Q: Which surface of the target does the binder cover?

A: The target is the bacterial large ribosomal subunit protein uL24. The binder lays two helices across a patch of strands and loops, where nonpolar side chains sit among many lysines and arginines.

Q: The target sequence is: MNVKISRGDEVEVITGNDKGRRGTVHSVIRKKNKDGSYDPNRVYVLVAGANLVVKHQKPTGRVRTQTGRIEKEAPIHISNVALVGTAGATRVGNRIEGEDRVRFDRKTGDPLPRPDNS

And the starting binder is: GEEGEYESEDDRIMREYARFFREQARYYRENGPKPEDLRRNRNAARAVADYFRGEEEEETEYLLIFEELEQ

Backbone model:
Amino acid sequence: MNVKISRGDEVEVITGNDKGRRGTVHSVIRKKNKDGSYDPNRVYVLVAGANLVVKHQKPTGRVRTQTGRIEKEAPIHISNVALVGTAGATRVGNRIEGEDRVRFDRKTGDPLPRPDNS
Amino acid sequence: GEEGEYESEDDRIMREYARFFREQARYYRENGPKPEDLRRNRNAARAVADYFRGEEEEETEYLLIFEELEQ
């Protein structure tokens, strides 16, 4: 399955509480169906510094136990982020160049090379 | 794998988030909600619940708790 966004991409959150926030994708999460195929509608990303959820901890009764609020990045559905190209947040297209399927910026037509970890 | 012992790494990651949200729902039920934090946790919990849609109820049931706590 060809996912439009790869680990290492810069993305912008386009919906929700973090709308406008930019960060680097450090994980791409994909759901496998029972038959082993990937579900193209259940693809999520973890974006550094975005979609932070809060973990609350109660005191455990010890004097030195810390109470607190811990923030952790949570999955964002891929439809809720946009790849950041040279002209800002954009939609991604694919085209065939020789034997390769390459990403391009639909706003500018420029190629968007995948990071080497993808 | 084809049997139930073969989970993908992504499934393992998402089950950790489901456990996290289940624990946070319990926290808010016992200690009262904090509206801003509850809203953040609920919004993220929807993505995790959607990932497991049509599978086990325990991986999605916490979402109902978050929704009740906001009312």

How are the designs judged?

A: All structures and outcomes here are computed, and none is supported by experiment. Each step makes substitutions in the binder and is compared with the incumbent, the best design so far.

Q: The first step is D37Q with R53D. In helix 2, D37 rests on target V54, hydrogen-bonds to H56 and forms a salt bridge with R69. Loop residue R53 grazes target R42. What happens?

A: The design ranks about level, so the incumbent stays. Q37 keeps the V54 and H56 contacts but, being neutral, loses the salt bridge. That pairing seems dispensable here, or is offset by a new one between binder R40 and target D18.

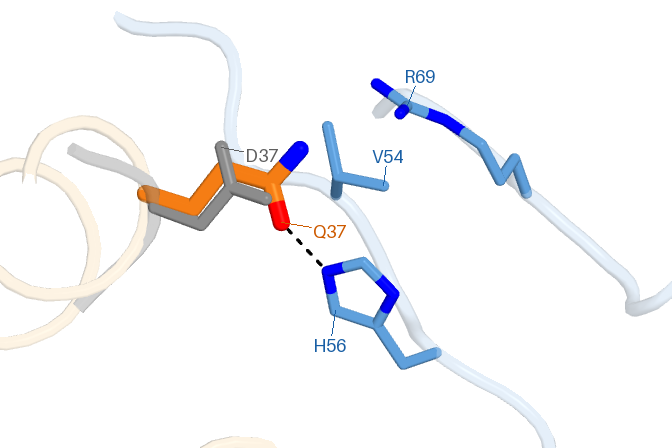
D37Q beside target V54, H56 and R69, with the old side chain gray, the new one orange and target residues blue. Throughout, dashed lines are the polar contacts of just the one model drawn; the text goes by what most predictions agree on, which may be fewer bonds.

Q: What about D37N with Y27H? In helix 1, Y27 lies against target H56 and K58.

A: Again there is no clear change, and neither is kept. Both new side chains only brush target H56, which suggests some tolerance at this end of the interface.

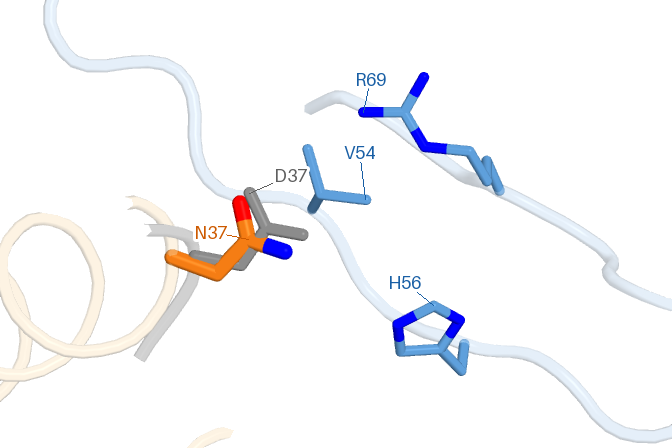
D37N with target V54, H56 and R69.

Q: And D10N, D37E and R53N? D10, in helix 1, touches target I29 and hydrogen-bonds to the backbone of R30.

A: This ties with the incumbent and is set aside. N10 and E37 reproduce the old contacts, and N53 stays marginal. A backbone hydrogen bond needs no charge, which may be why an amide serves at position 10.

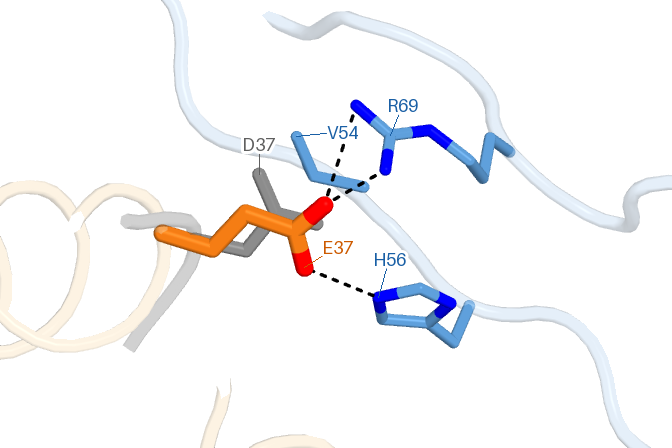
D37E with target V54, H56 and R69.

Q: Next come F21Y and Q24S, in helix 1. F21 sits on target V53, while Q24 leans on K55 and bonds to the backbone of H56.

A: The pair is predicted to improve binding and becomes the incumbent. Y21 still covers V53, and S24 makes little contact. Elsewhere, binder E23 pairs with target K55, and binder R40 bonds to the backbone of target L52. The smaller serine may let the helices settle differently, but the two substitutions cannot be separated.

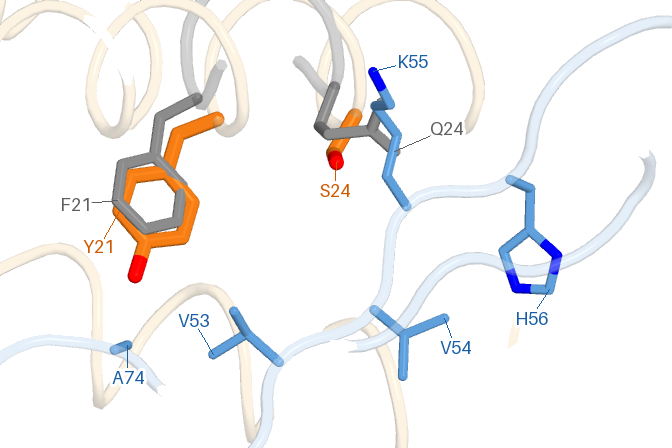
Q24S and F21Y with target V53, V54, K55, H56 and A74.

Q: Suppose D37N comes with A44R. The binder's A44, in helix 2, lies just within reach of target N51, V53, A74 and P75.

A: That scores far below the incumbent. R44 gains a salt bridge to target D18 and a hydrogen bond to N51, but binder R40 and N41 lose their bonds to the target backbone, and N37 hardly engages. Since D37N was tolerated earlier, the bulky arginine is the likelier culprit, perhaps wedging the helix away.

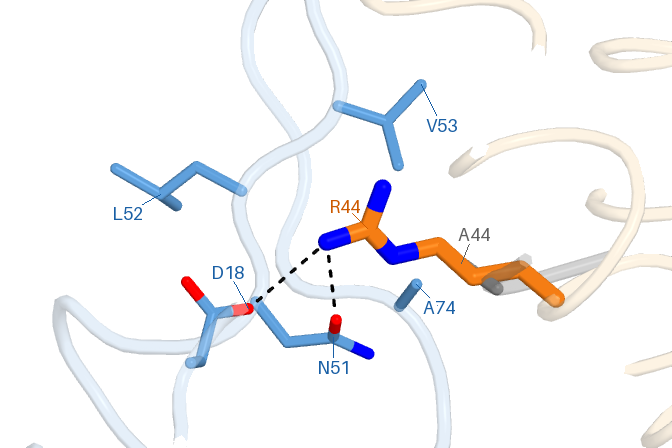
A44R with target D18, N51, L52, V53 and A74.

Q: How do F20L, R39Q and D50E fare? F20, in helix 1, spans target V53, V54, K55 and K72. In helix 2, R39 skims target N17 and D50 hydrogen-bonds to Y44.

A: They underperform badly in silico. Q39 settles against N17, but L20 retains only K55, and E50 loses the bond to Y44. Leucine probably cannot replace a flat ring spread over valines and lysine stems, though the blame may be shared.

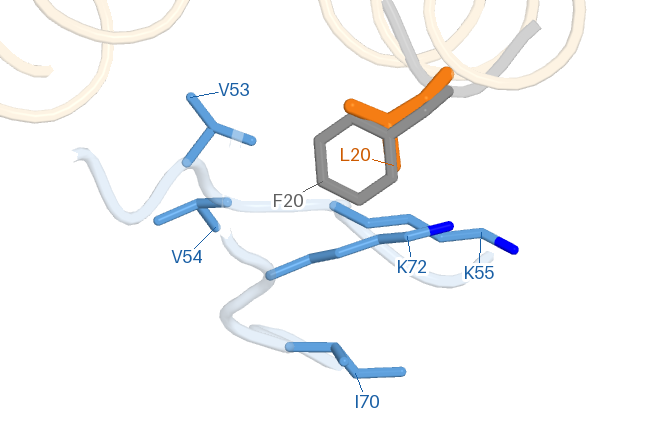
F20L with target V53, V54, K55, I70 and K72.

Q: What of Y27L with A47M? Y27 contacts target H56 and K58, and A47, in helix 2, nestles against target Y44.

A: The design ranks much worse. L27 barely reaches H56, while M47 extends to target H77, and binder M14 loses contact with target Y44. Reduced contact at position 27 was tolerated with histidine, so crowding at 47 is a plausible cause.

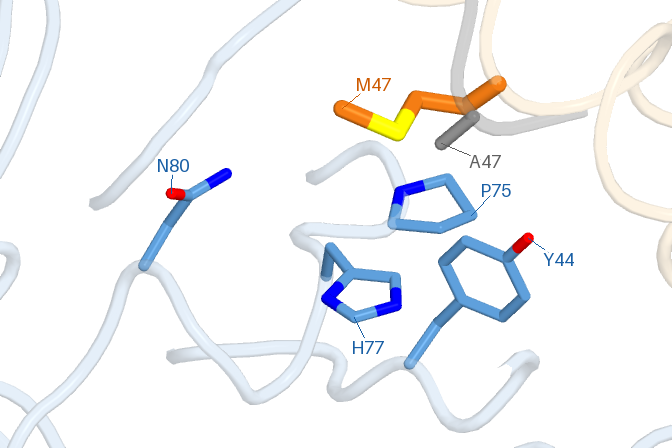
A47M with target Y44, P75, H77 and N80.

Q: Then M14Q and F20M? M14, in helix 1, fits among target I29, Y44 and P75, and F20 covers the patch around target V53.

A: These are computed to be strongly unfavorable. No reliable binding arrangement emerges, so there are no new contacts to read. A polar amide on a greasy patch and the loss of a ring could each contribute.

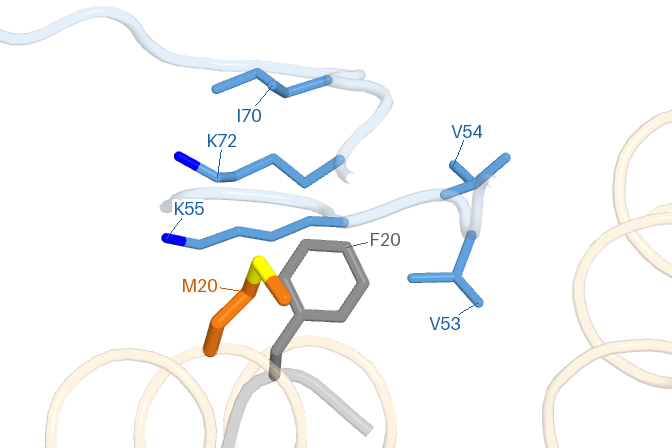
F20M with target V53, V54, K55, I70 and K72.

Q: Consider Y28F, Y51W and E55D. Y28, in helix 1, touches target H56. Y51, in helix 2, lies on target I29, K31 and Y44, its backbone bonded to R42. Loop residue E55 pairs with target K31.

A: The trio outperforms the incumbent in silico and replaces it. W51 keeps the tyrosine's partners and adds target R30, whereas F28 makes only slight contact and D55 none that lasts. Binder S24 and N41 now pack against target K55 and V53, respectively. Closer packing may help, but no single substitution can be credited.

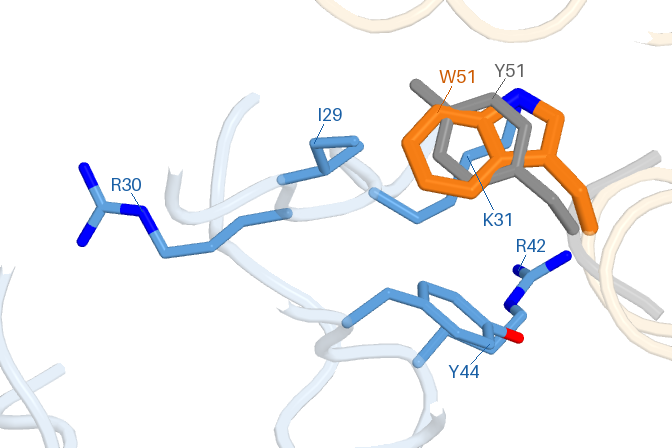
Y51W with target I29, R30, K31, R42 and Y44.

Q: What follows from D37V and A47L? D37 now contacts target V54 and R69, and A47 still meets Y44.

A: They are predicted to impair binding severely. V37 stays on V54 and L47 on Y44, but the R69 salt bridge goes, and binder M14 slips off target I29. Another enlargement at 47 may be displacing the binder, although valine's poor helix propensity could also matter.

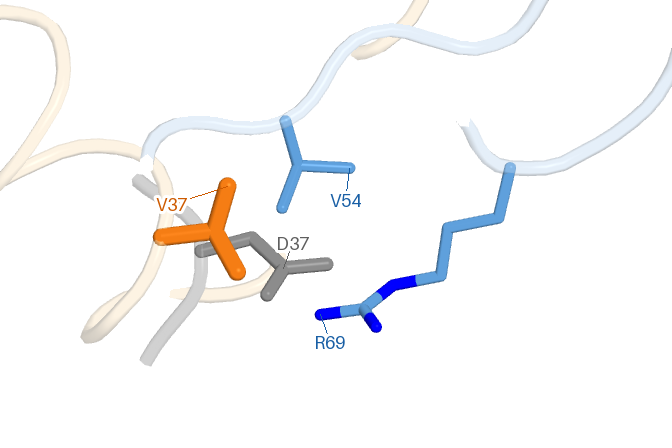
D37V with target V54 and R69.

Q: Take Y27A, N41Y and A47H. Y27 rests on target H56 and A47 on Y44. Binder N41, in helix 2, touches target V53 and bonds to the backbone of V54.

A: The result is far below the incumbent, and the binder cannot be placed with confidence. Rings at 41 and 47 may be too large for their sites, while alanine strips away the ring at 27.

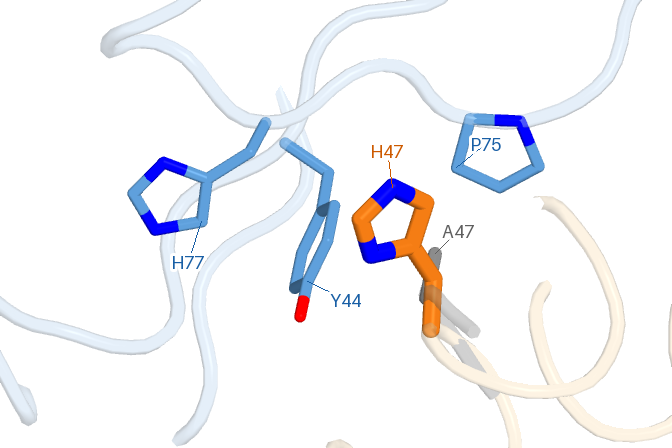
A47H with target Y44, P75 and H77.

Q: And F20V, R40H and N41E? F20 and N41 both contact target V53 and V54. R40, in helix 2, pairs with target E71 but lies near the like charge of R69.

A: This ranks much worse, with no dependable model of the complex. Losing the ring at 20 again is suspect, as is replacing N41's amide with a carboxylate that cannot donate a hydrogen bond.

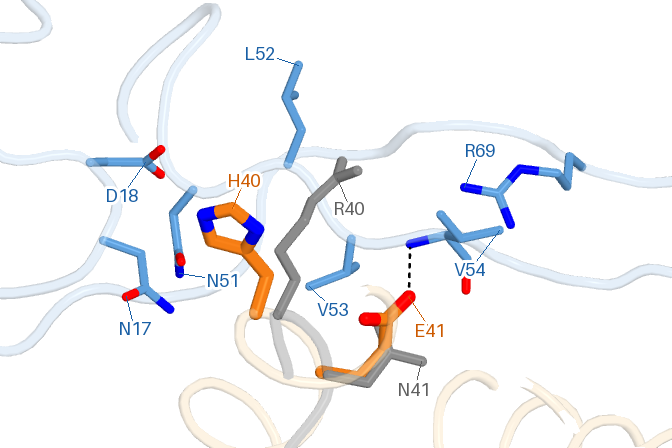
R40H and N41E with target N17, D18, N51, L52, V53, V54 and R69.

Q: How about I13L, R40L and A47K? I13, in helix 1, brushes target I29, R40 pairs with E71, and A47 abuts Y44.

A: The combination is computed to be very unfavorable, and its placement is uncertain. Leucine cannot make arginine's polar contacts, and lysine brings bulk and positive charge to an already basic surface. Either might explain it.

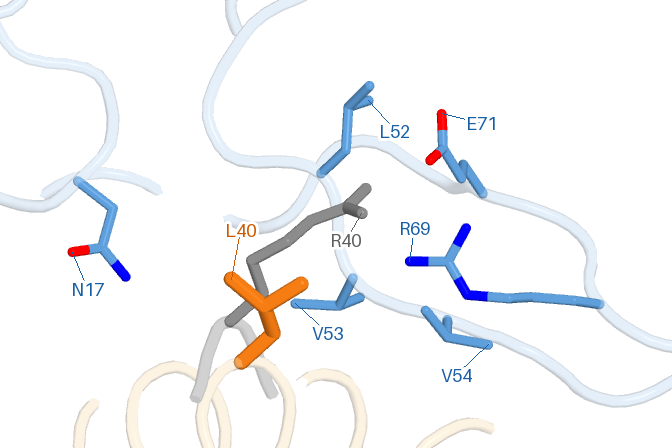
R40L with target N17, L52, V53, V54, R69 and E71.

Q: What do D37N, D50T and R53G do? D37 pairs with target R69. D50 bonds to target Y44, and both it and R53 lie against target R42.

A: They underperform by a wide margin in silico. N37 has no stable partner, T50 and G53 scarcely touch the target, and binder E30 loses its salt bridge to target K58. Removing two acids may cost attraction to this basic surface, and glycine may loosen the end of the helix.

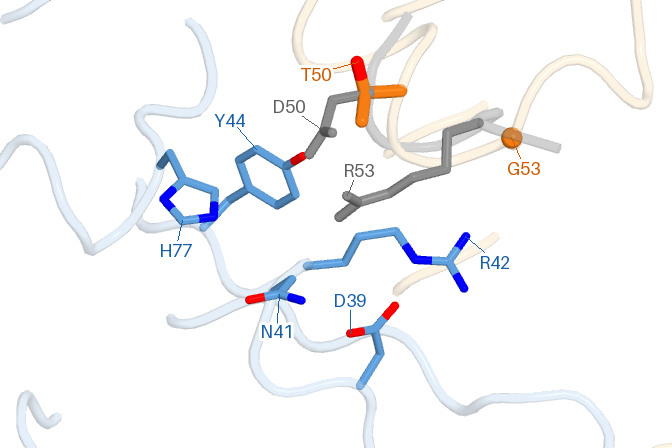
D50T and R53G with target D39, N41, R42, Y44 and H77.

Q: Now W51Y with R53E. W51 covers target I29, R30, K31 and Y44, while R53 presses against target R42, positive beside positive.

A: This scores above the incumbent and is carried forward. Y51 gives up R30, and E53 only grazes R42. Binder R40 and N43 now engage target N17, and binder M14 regains Y44, though D50 loses its bond there. Relief of repulsion may contribute, but R53D and R53N brought no gain in earlier combinations, so charge alone is an incomplete explanation.

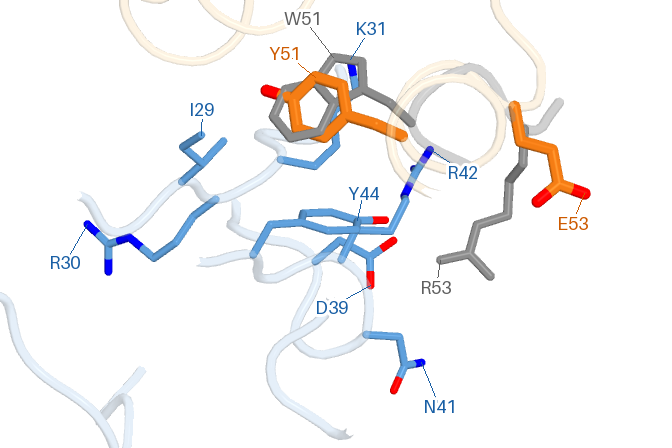
W51Y and R53E with target I29, R30, K31, D39, N41, R42 and Y44.

Q: What about Y17Q with F28Y? Y17, in helix 1, contacts target L46, K72, E73, A74 and P75 and bonds to the backbone of E73. F28 skims target V54 and H56.

A: Binding is predicted to be greatly impaired. Q17 keeps the hydrogen bond but packs only against P75, Y28 returns to H56, and the contacts with target N17 vanish. Earlier incumbents carried Y28, so the lost ring at 17 is the likelier cause.

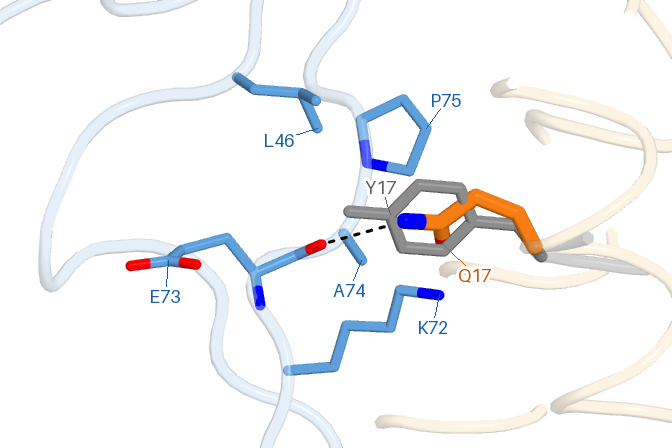
Y17Q with target L46, K72, E73, A74 and P75.

Q: And M14F with E30R? M14 sits among target I29, Y44 and P75, and E30, in helix 1, lightly touches target K58.

A: The pair ranks worse and is dropped. F14 keeps methionine's partners, but binder V48 leaves target P75 and the N17 contacts are lost. R30 puts a positive charge beside target K58. Either the rigid ring or that repulsion could be responsible.

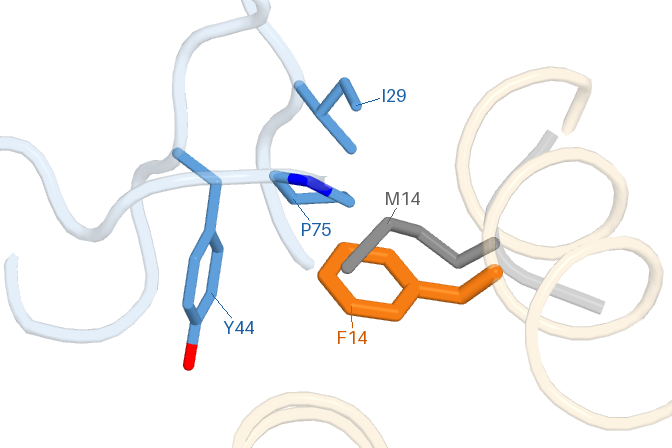
M14F with target I29, Y44 and P75.

Q: Which design comes out best overall?

A: The one carrying F21Y, Q24S, Y28F, R53E and E55D, with position 51 back to tyrosine. It ranks far better than the start, and its interface is predicted with confidence.

Its sequence is: GEEGEYESEDDRIMREYARFYRESARYFRENGPKPEDLRRNRNAARAVADYFEGDEEEETEYLLIFEELEQ

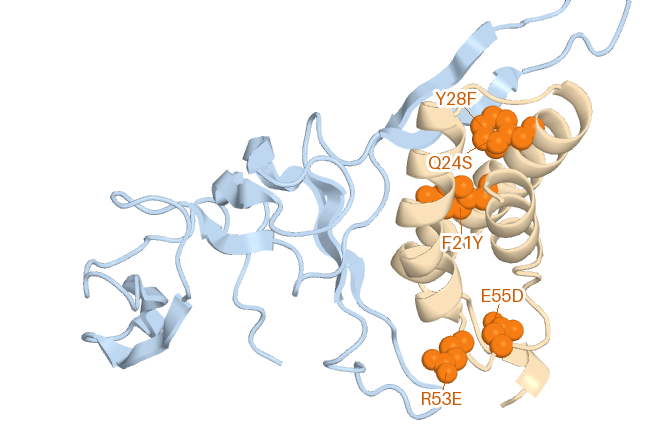
The final complex, with the target pale blue, the binder pale orange and side chains that differ from the start as orange spheres.

Q: What does this target want from a binder?

A: Substitutions came in groups, so each preference is an inference. The predictions favor aromatic rings at binder position 17, against target L46 and P75, at 20 and 21, over target V53, and at 51, against target I29 and Y44. Flexible, nonpolar methionine suits position 14.

Around that core, the best design bonds to the target backbone through binder D10, S24, R40 and N41, and reaches target N17 through R40 and N43. Its acids at 11, 23 and 37 meet target K31, K55 and R69, although position 37 tolerated neutral amides early on.

The predictions argue against enlarging the binder's alanines at 44 and 47, removing the rings at 17 and 20, or replacing R40 and N41. More tentatively, they disfavor positive charge beside target R42 and K58.